Designing a nanobody against a lactate/malate family dehydrogenase

The target is a lactate/malate family dehydrogenase from Lactobacillaceae, possibly just one domain of it. The site combines a helix, neighbouring strands rich in hydrophobic side chains, and adjoining loops. Every structure and outcome here comes from computation, and none from measurement.

Target sequence: MRKLGVIGIGNVGVTVAYTIVSQGIADELVMIDANDKKVLAEKLDFEDAMPRMPYHTEIKIQDYADLKDADVVITAFGDIQASVRTGNRFAEFEINSKNAVEVGRKLKEAGFNGALINTSNPCDA

Starting nanobody: EVQLVESGGGLVQAGGSLRLSCVASGIDVGLSFMAWYRQPPGNERDWVATIIARIITYADSVKGRFTVSRDNAKNTLYLQMNSLEPEDTATYYCWDIVNMIWGQGTLVTVSS

Co-folded model of the target and the binder:
């Protein structure tokens, strides 16, 4: 059974999650975001779309404990639209750094030992 | 800045083979979520294959004929295409899904 996680359900995170579901990459997808209502809405949207897809993915939300046995976790914190609106790439970098540290701590506490894939950070490029 | 450069396309006869390369900079291919897409002449881009960590997934139309691999030392993603058919004629693109960056593409033409 393949289990993947996506942490950060903004524009990038939704695209990553949709790709996973629509291409049958995972049997189970765990989605986590600070905004509970947004994550639930995206789960319901994916579940409404899934009968028209050739694959089935079980979607769970908002619990780091479900990531313990995940094969891959993708972090997708950056919001390109927010960066464009403000014009402040340094503010985006600072927010992403704080999120990355907190996510790393929560993943360690959950016992995750799979592959972690992060979004590129403008300052790291 | 993330950049992806495809190469290895060309003219090949049906039944033949080609290996495409996607050289990446600004990301680590081994830690990326990447895909191959193709755009046949006059058509939209179609999904070919996706790689994330050790997980590789193929579209039904290419399964068994195409193989994705990578070389982390060269930071390069490969698409090995065997048993090519005229329907495989397309411009092939690599895509970094998380950064939403496409390469510029490499043309593959399969003749009868």
């Amino acid at each position: 059974m393949r289990k993947l996680g996506v942490i950060g359900i903004g524009n990038v995170g939704v695209t990553v999650a949709y790709t996973i579901v629509s291409q049958g990459i995972a049997d189970e997808l765990v989605m986590i975001d600070a905004n509970d209502k947004k994550v639930l809405a995206e789960k319901l949207d994916f579940e409404d779309a899934m009968p028209r897809m050739p694959y089935h993915t079980e979607i769970k939300i908002q619990d780091y404990a479900d990531l313990k046995d995940a094969d891959v976790v993708i972090t997708a914190f950056g919001d390109i639209q927010a960066s464009v609106r403000t014009g402040n790439r340094f503010a985006e970098f600072e927010i992403n750094s704080k999120n990355a540290v907190e996510v790393g701590r929560k993943l360690k506490e959950a016992g995750f030992n799979g592959a972690l894939i992060n979004t590129s950070n403008p300052c790291d490029a | 800045e993330v950049q992806l450069v495809e190469s290895g396309g060309g003219l090949v006869q049906a039944g033949g083979s080609l290996r495409l390369s996607c050289v990446a900079s600004g990301i680590d291919v081994g830690l990326s979520f990447m895909a191959w897409y193709r755009q046949p002449p006059g058509n939209e881009r179609d999904w070919v294959a996706t790689i994330i960590a050790r997980i590789i997934t193929y579209a039904d139309s290419v399964k068994g004929r195409f193989t994705v691999s990578r070389d982390n030392a060269k930071n390069t993603l490969y698409l090995q295409m065997n048993s090519l058919e005229p329907e495989d004629t397309a411009t092939y693109y690599c895509w970094d899904i998380v950064n939403m960056i496409w390469g510029q593409g490499t043309l593959v033409t399969v003749s009868s």

Both chains are numbered sequentially, with no antibody numbering scheme. Substitutions are always in the binder, and each variant is compared with the working design, the best so far.

1. Judge the variant carrying S32G and I97L: does predicted binding drop? Yes, it drops. The binder's Ser32 in CDR1 grazes target Ile117, and its Ile97 in CDR3 rests against Val16 on the target helix, but the variant has no reliable modelled pose. Glycine may loosen the loop, or leucine's different branching may fit the helix poorly. Neither substitution is kept.

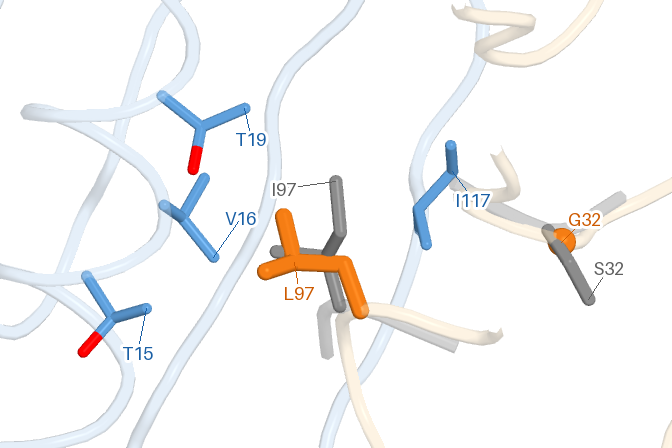
I97L and S32G near target Thr15, Val16, Thr19 and Ile117, with old side chains gray, new ones orange and target residues blue. Here and below, any dashes link polar atoms that lie close in one sampled model; the discussion ignores those that don't recur across predictions.

2. True or false: T50L with N99Y is predicted to outperform the working design. False, it underperforms badly. The binder's Thr50 in CDR2 hydrogen-bonds to target Gln23 and leans on Ile25, while its Asn99 in CDR3 hydrogen-bonds to target Ser120, backbone included. Leucine has no hydroxyl and tyrosine is far larger than asparagine, so disrupted hydrogen bonding could explain why the variant finds no convincing placement.

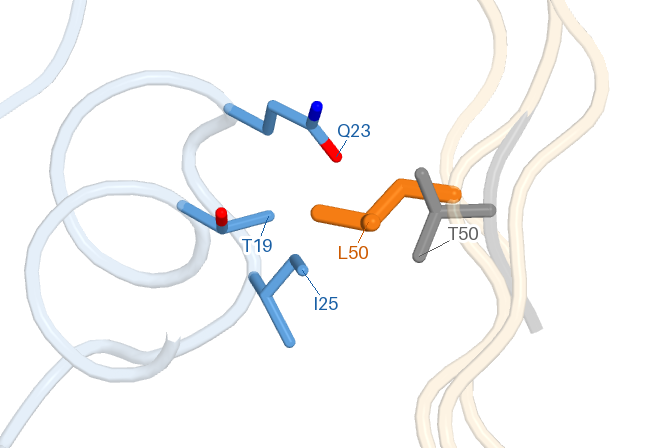
T50L overlaid on the working design's pose, beside target Thr19, Gln23 and Ile25.

3. Would L31I with I52R be a step backward in predicted binding? Yes, a large one. The binder's Leu31 in CDR1 only brushes target Ile117, whereas its Ile52 in CDR2 nestles against Val72, Ile74 and Ile117 on the target strands. The variant's docking is uncertain. Burying a charge in that greasy patch is probably costly, though L31I may contribute.

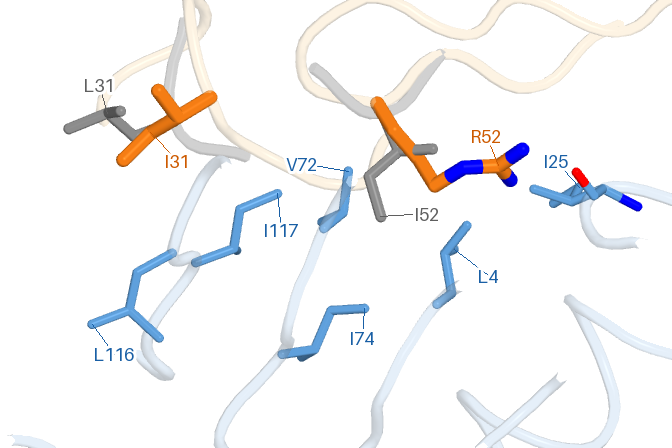
I52R and L31I overlaid on the working design's pose, near target Val72, Ile74 and Ile117.

4. Is binding predicted to be tighter or looser after V98I? Looser. The binder's Val98 in CDR3 sits against target Thr119, and with isoleucine there the complex is no longer modelled with confidence. The contacts do not explain why one extra carbon hurts, and the starting design stands.

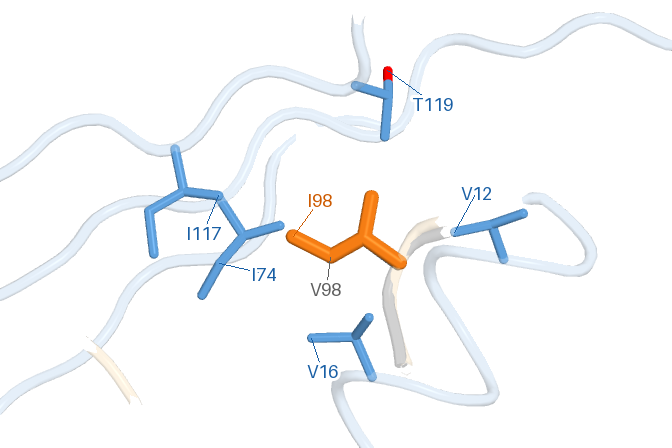
V98I among target Val16, Ile74, Ile117 and Thr119.

5. Pick the right word for predicted binding with T57K and I97V: stronger or weaker? Stronger, by a wide margin. The binder's Thr57 in CDR2 only skims target Arg2, Gln23 and Ile25. Lys57 hydrogen-bonds to the backbone of target Gln23 and Gly24 and lies against Tyr55. Backbone carbonyls are exposed where a helix ends, which suits a long side chain tipped with a positive charge. Meanwhile the binder's smaller Val97 keeps target Val16 and adds Thr19. The credit cannot be divided, and both substitutions enter the working design.

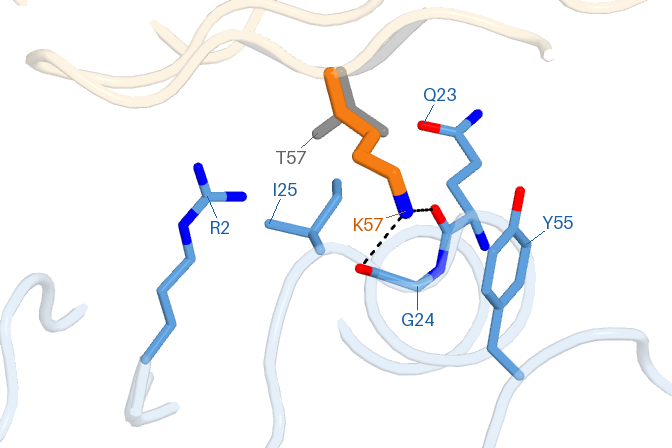
T57K beside target Gln23, Gly24, Ile25 and Tyr55.

6. Up, down, or flat: predicted binding after L31F and M100Y? Flat. Like leucine, the binder's Phe31 scarcely reaches target Ile117, and Tyr100 in CDR3 lies on target Thr15 just as methionine does. The binder's Ile52 trades target Ile74 for Ile25. The rings seem to add nothing useful, and neither is adopted.

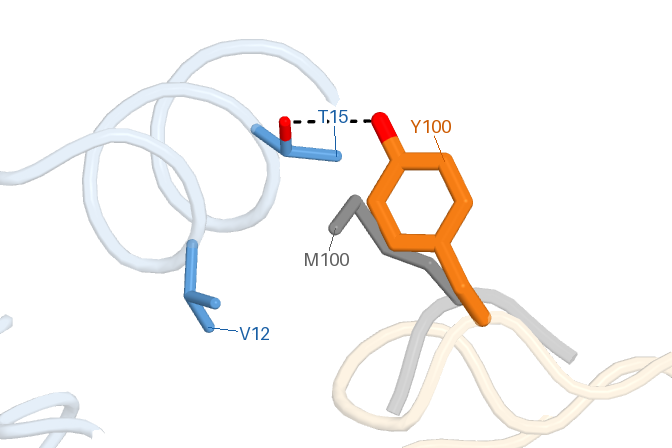
M100Y beside target Val12 and Thr15.

7. Judge the F33M and I56E variant: does predicted binding drop? No, it climbs. The binder's Phe33 in CDR1 covers target Val16, Thr19, Ile20 and Ile25, while Met33 retains only Thr19. In CDR2, Ile56 has no lasting contact, but Glu56 just reaches target Arg2, and the binder's Lys57 now also leans on target Ile25. Charge attraction or methionine's flexibility may help, although the contacts alone do not account for the gain. Both substitutions are carried forward.

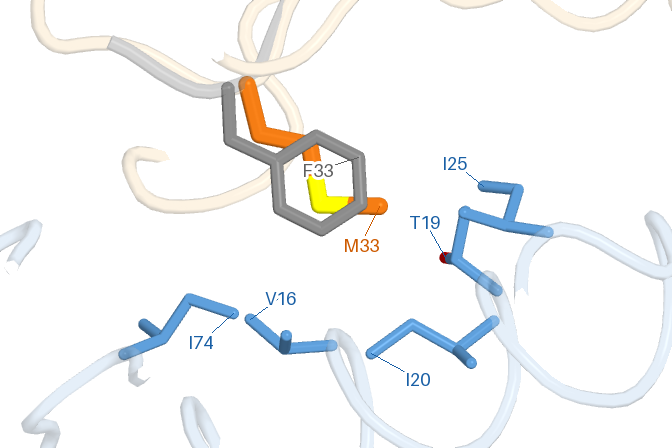
F33M among target Val16, Thr19, Ile20 and Ile25.

8. True or false: M33S with I55T would beat the working design in predicted binding. False, it falls far short. The binder's Met33 rests on target Thr19 and its Ile55 in CDR2 on target Arg2. Both replacements are smaller and more polar, so lost nonpolar surface plausibly explains the lack of a dependable pose.

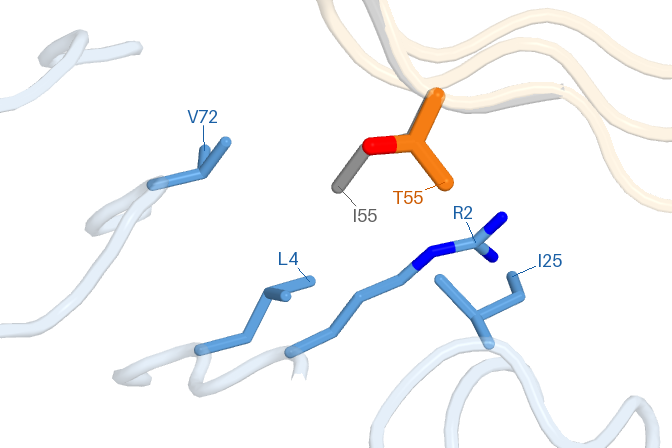
I55T overlaid on the working design's pose, near target Arg2, Leu4, Ile25 and Val72.

9. Would M33D with M100Y set predicted binding back? Yes, it worsens sharply. These binder methionines touch target Thr19 and Thr15 respectively, and the variant has no credible docked arrangement. Since M100Y is tolerated in variant 6, suspicion falls on Asp33, a short, charged side chain facing a largely hydrophobic surface.

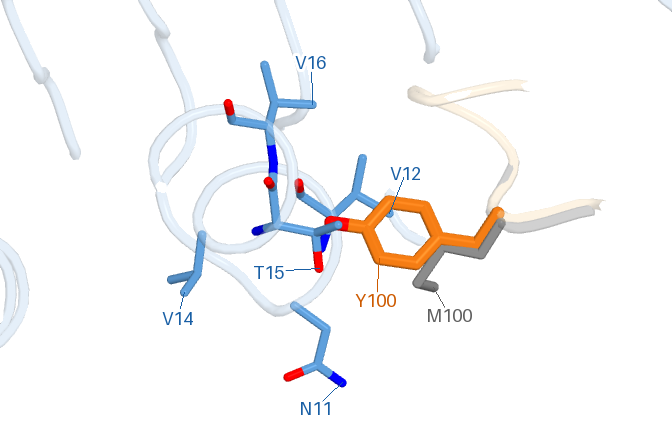
M100Y overlaid on the working design's pose, near target Val12, Thr15 and Val16.

10. Tighter or looser in the model after I52Y and V97Q? Much looser. The binder's Ile52 fits against target Val72, Ile74 and Ile117, and its Val97 against Val16 and Thr19. The variant cannot be placed reliably. Tyrosine may crowd the strand patch and glutamine may cover the helix less well, but their effects are not separated.

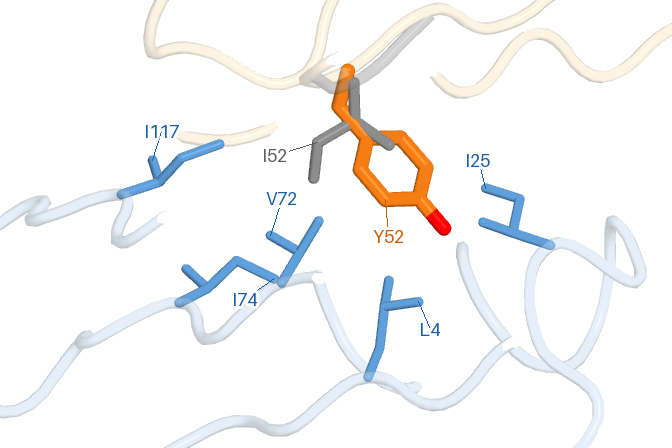
I52Y overlaid on the working design's pose, near target Val72, Ile74 and Ile117.

11. Stronger or weaker: which describes predicted binding with L31I alone? Weaker. Leucine and isoleucine at this binder position both make only glancing contact with target Ile117, so the contacts offer no explanation. Branching next to the backbone might alter the shape of CDR1. The result also means variant 3 cannot be blamed wholly on its arginine.

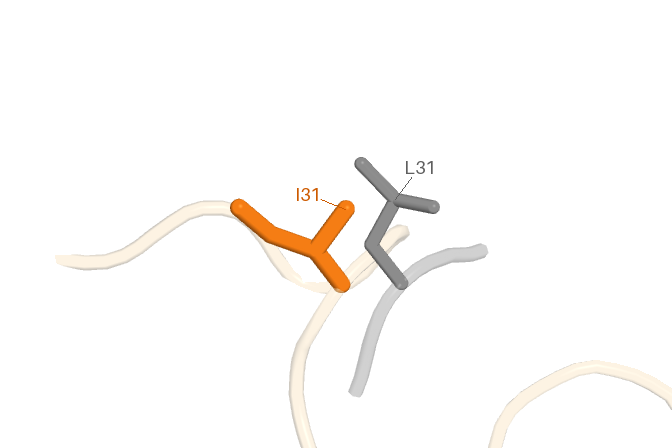
L31I, with no target residue close enough to be drawn.

12. Does predicted binding go up, go down, or stay flat after I52F and E56S? Down, steeply. The binder exchanges the isoleucine lying on target Val72, Ile74 and Ile117 for a ring, and loses the acid near target Arg2. No trustworthy pose emerges. Phenylalanine is hydrophobic too, so position 52 may depend on shape, though the lost charge could also matter.

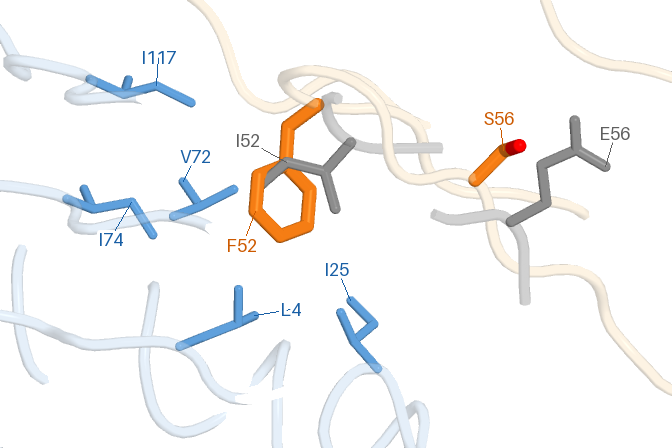
I52F and E56S, with target Leu4, Ile25, Val72, Ile74 and Ile117.

13. Judge M33D paired with I52Y: does predicted binding fall? Yes, a long way. The binder's Met33 on target Thr19 and its Ile52 on the strand patch are replaced together, leaving the docking unresolved. Each substitution has already appeared in a poor variant, which fits a dislike of charge at 33 or bulk at 52 without isolating either.

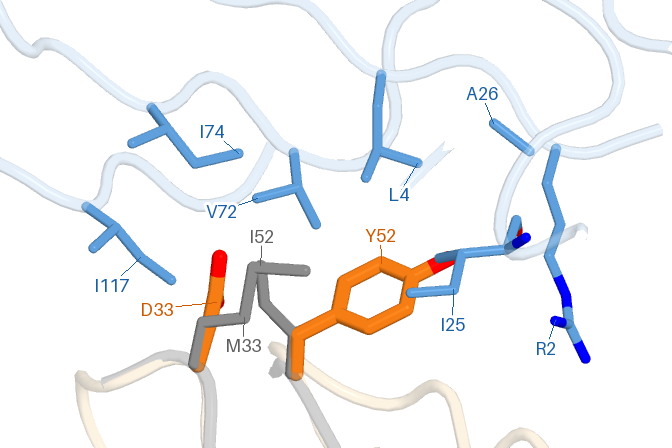
I52Y and M33D overlaid on the working design's pose, near target Ile25, Val72, Ile74 and Ile117.

14. True or false: V98F is expected to outperform the working design. True, it comes out ahead. The binder's Val98 lies only against target Thr119, whereas Phe98 also reaches Val16, Ile74 and Ile117, bridging helix and strands. The binder's Ile52 lets go of target Val72, but this single substitution still pays and is kept. Given the earlier result with isoleucine, the ring's reach and shape probably matter more than added hydrophobicity alone.

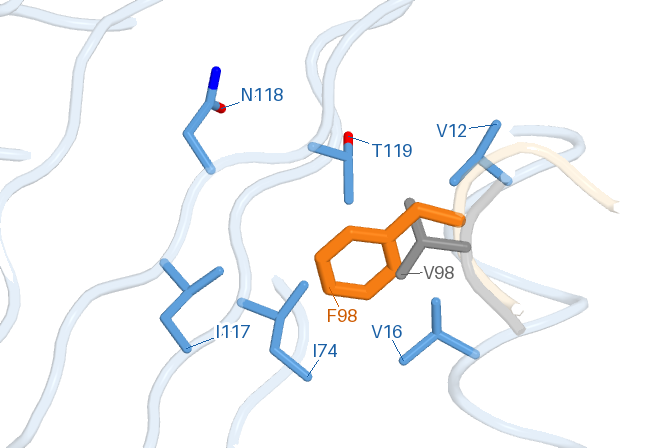
V98F among target Val16, Ile74, Ile117 and Thr119.

15. Would I55E with N99S be a step backward in the predictions? Yes, binding worsens greatly. By now the binder's Ile55 lies against target Arg2 and Leu4, and its Asn99 only grazes Ser120 and Pro122. Neither replacement holds a steady contact. The binder's Lys57 also loses its hydrogen bond to the target Gln23 backbone, and Val97 slips off Thr19, although Trp95 picks up Thr15. Glutamate forms no lasting pair with Arg2, suggesting that position 55 serves through nonpolar contact.

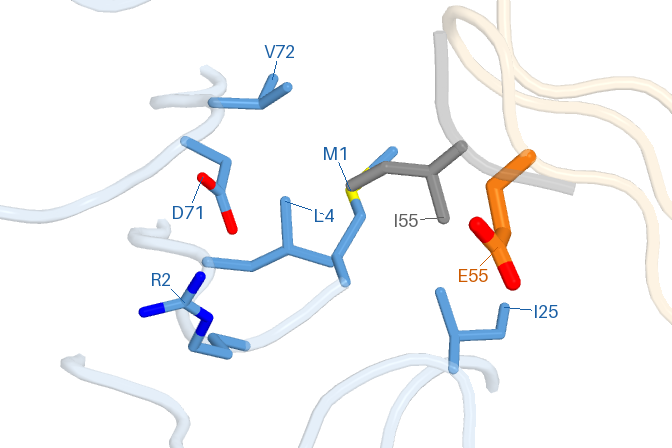
I55E near target Arg2, Leu4, Asp71 and Val72.

16. Is modelled binding tighter or looser after T50V and Y58Q? Far looser. Valine nearly matches the shape of the binder's Thr50, which touches target Ile25, but lacks the hydroxyl to hydrogen-bond with Gln23. Tyr58 in CDR2 merely brushes target Tyr55. The variant has no secure pose, and the missing hydroxyl, shared with variant 2, is the likelier cause.

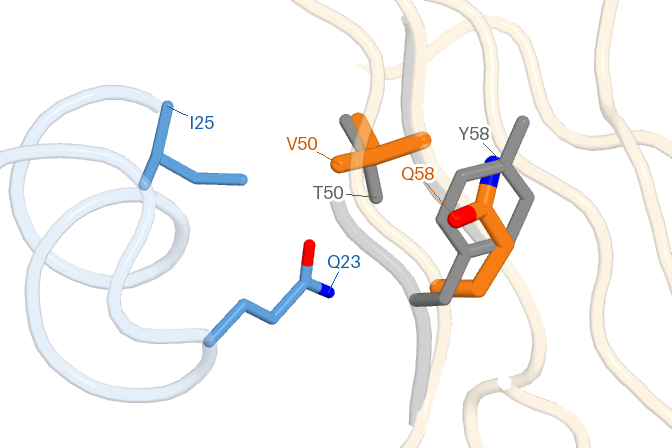
The T50V and Y58Q variant overlaid on the working design's pose, with target Gln23 and Ile25.

17. Pick the word for predicted binding with I52R and Y58R: stronger or weaker? Weaker, and greatly so. Arginines replace the binder's Ile52, set against target Ile74 and Ile117, and its Tyr58, at the fringe by target Tyr55. The model settles on no clear arrangement. A charge in the hydrophobic patch is again the natural suspect, though not a proven one.

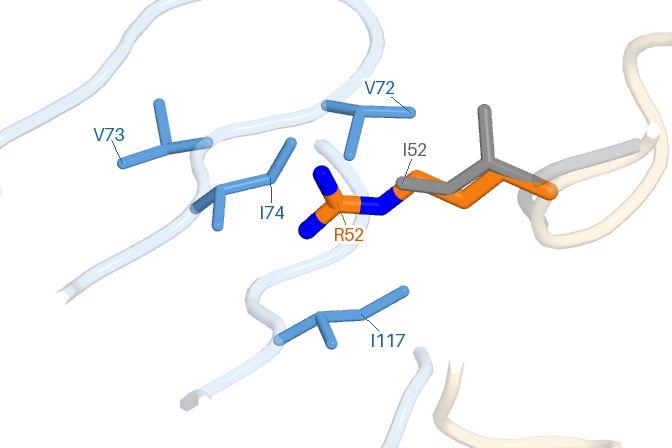
I52R overlaid on the working design's pose, beside target Val72, Ile74 and Ile117.

18. Up, down, or flat: expected binding after Y58W and V97E? Flat. The binder's Trp58 skims target Tyr55 as tyrosine does. Glu97 gives up target Val16 but keeps Thr19 and hydrogen-bonds to it. Elsewhere the binder's Ile55 gains target Val72 and its Met100 loses Thr15. Gains and losses appear to cancel, so the working design stays.

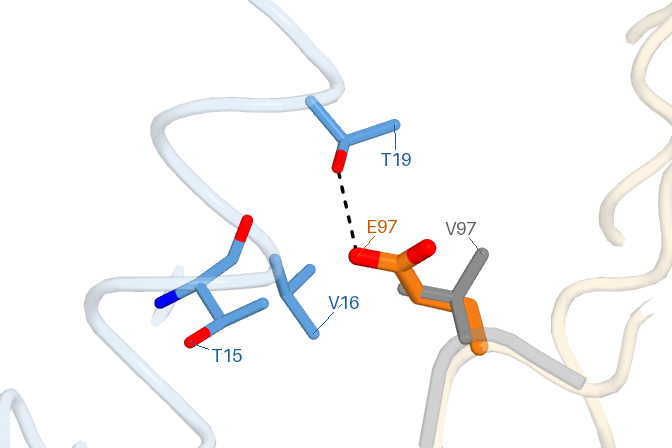
V97E beside target Thr15, Val16 and Thr19.

The best design overall is variant 14, carrying F33M, I56E, T57K, I97V and V98F. It is predicted to bind far better than the start, with a confidently modelled interface.

Final nanobody: EVQLVESGGGLVQAGGSLRLSCVASGIDVGLSMMAWYRQPPGNERDWVATIIARIEKYADSVKGRFTVSRDNAKNTLYLQMNSLEPEDTATYYCWDVFNMIWGQGTLVTVSS

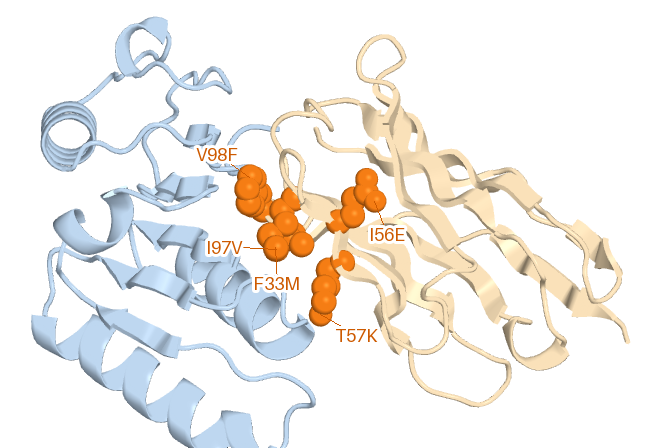
The final complex, with the target pale blue, the binder pale orange and side chains that differ from the start as orange spheres.

The predictions favor a binder that covers this target's hydrophobic patch and anchors its polar rim. On the patch, they favor phenylalanine at binder position 98, spanning target Val16, Ile74, Ile117 and Thr119, with isoleucine at 52 beside it and at 55 against target Arg2 and Leu4. Along the target helix, they favor methionine at 33 and valine at 97, although glutamate at 97 and tyrosine at 100 appear tolerable. At the rim, the binder's Thr50 and framework residues Tyr37 and Trp47 hydrogen-bond to target Gln23, Lys57 reaches the backbone of Gln23 and Gly24, and an acid at 56 may complement Arg2.

The predictions argue against isoleucine at binder positions 31 and 98. Less firmly, because these substitutions come in pairs, they also argue against rings or arginine at 52, small polar or acidic side chains at 33 and 55, and losing the hydroxyl at 50.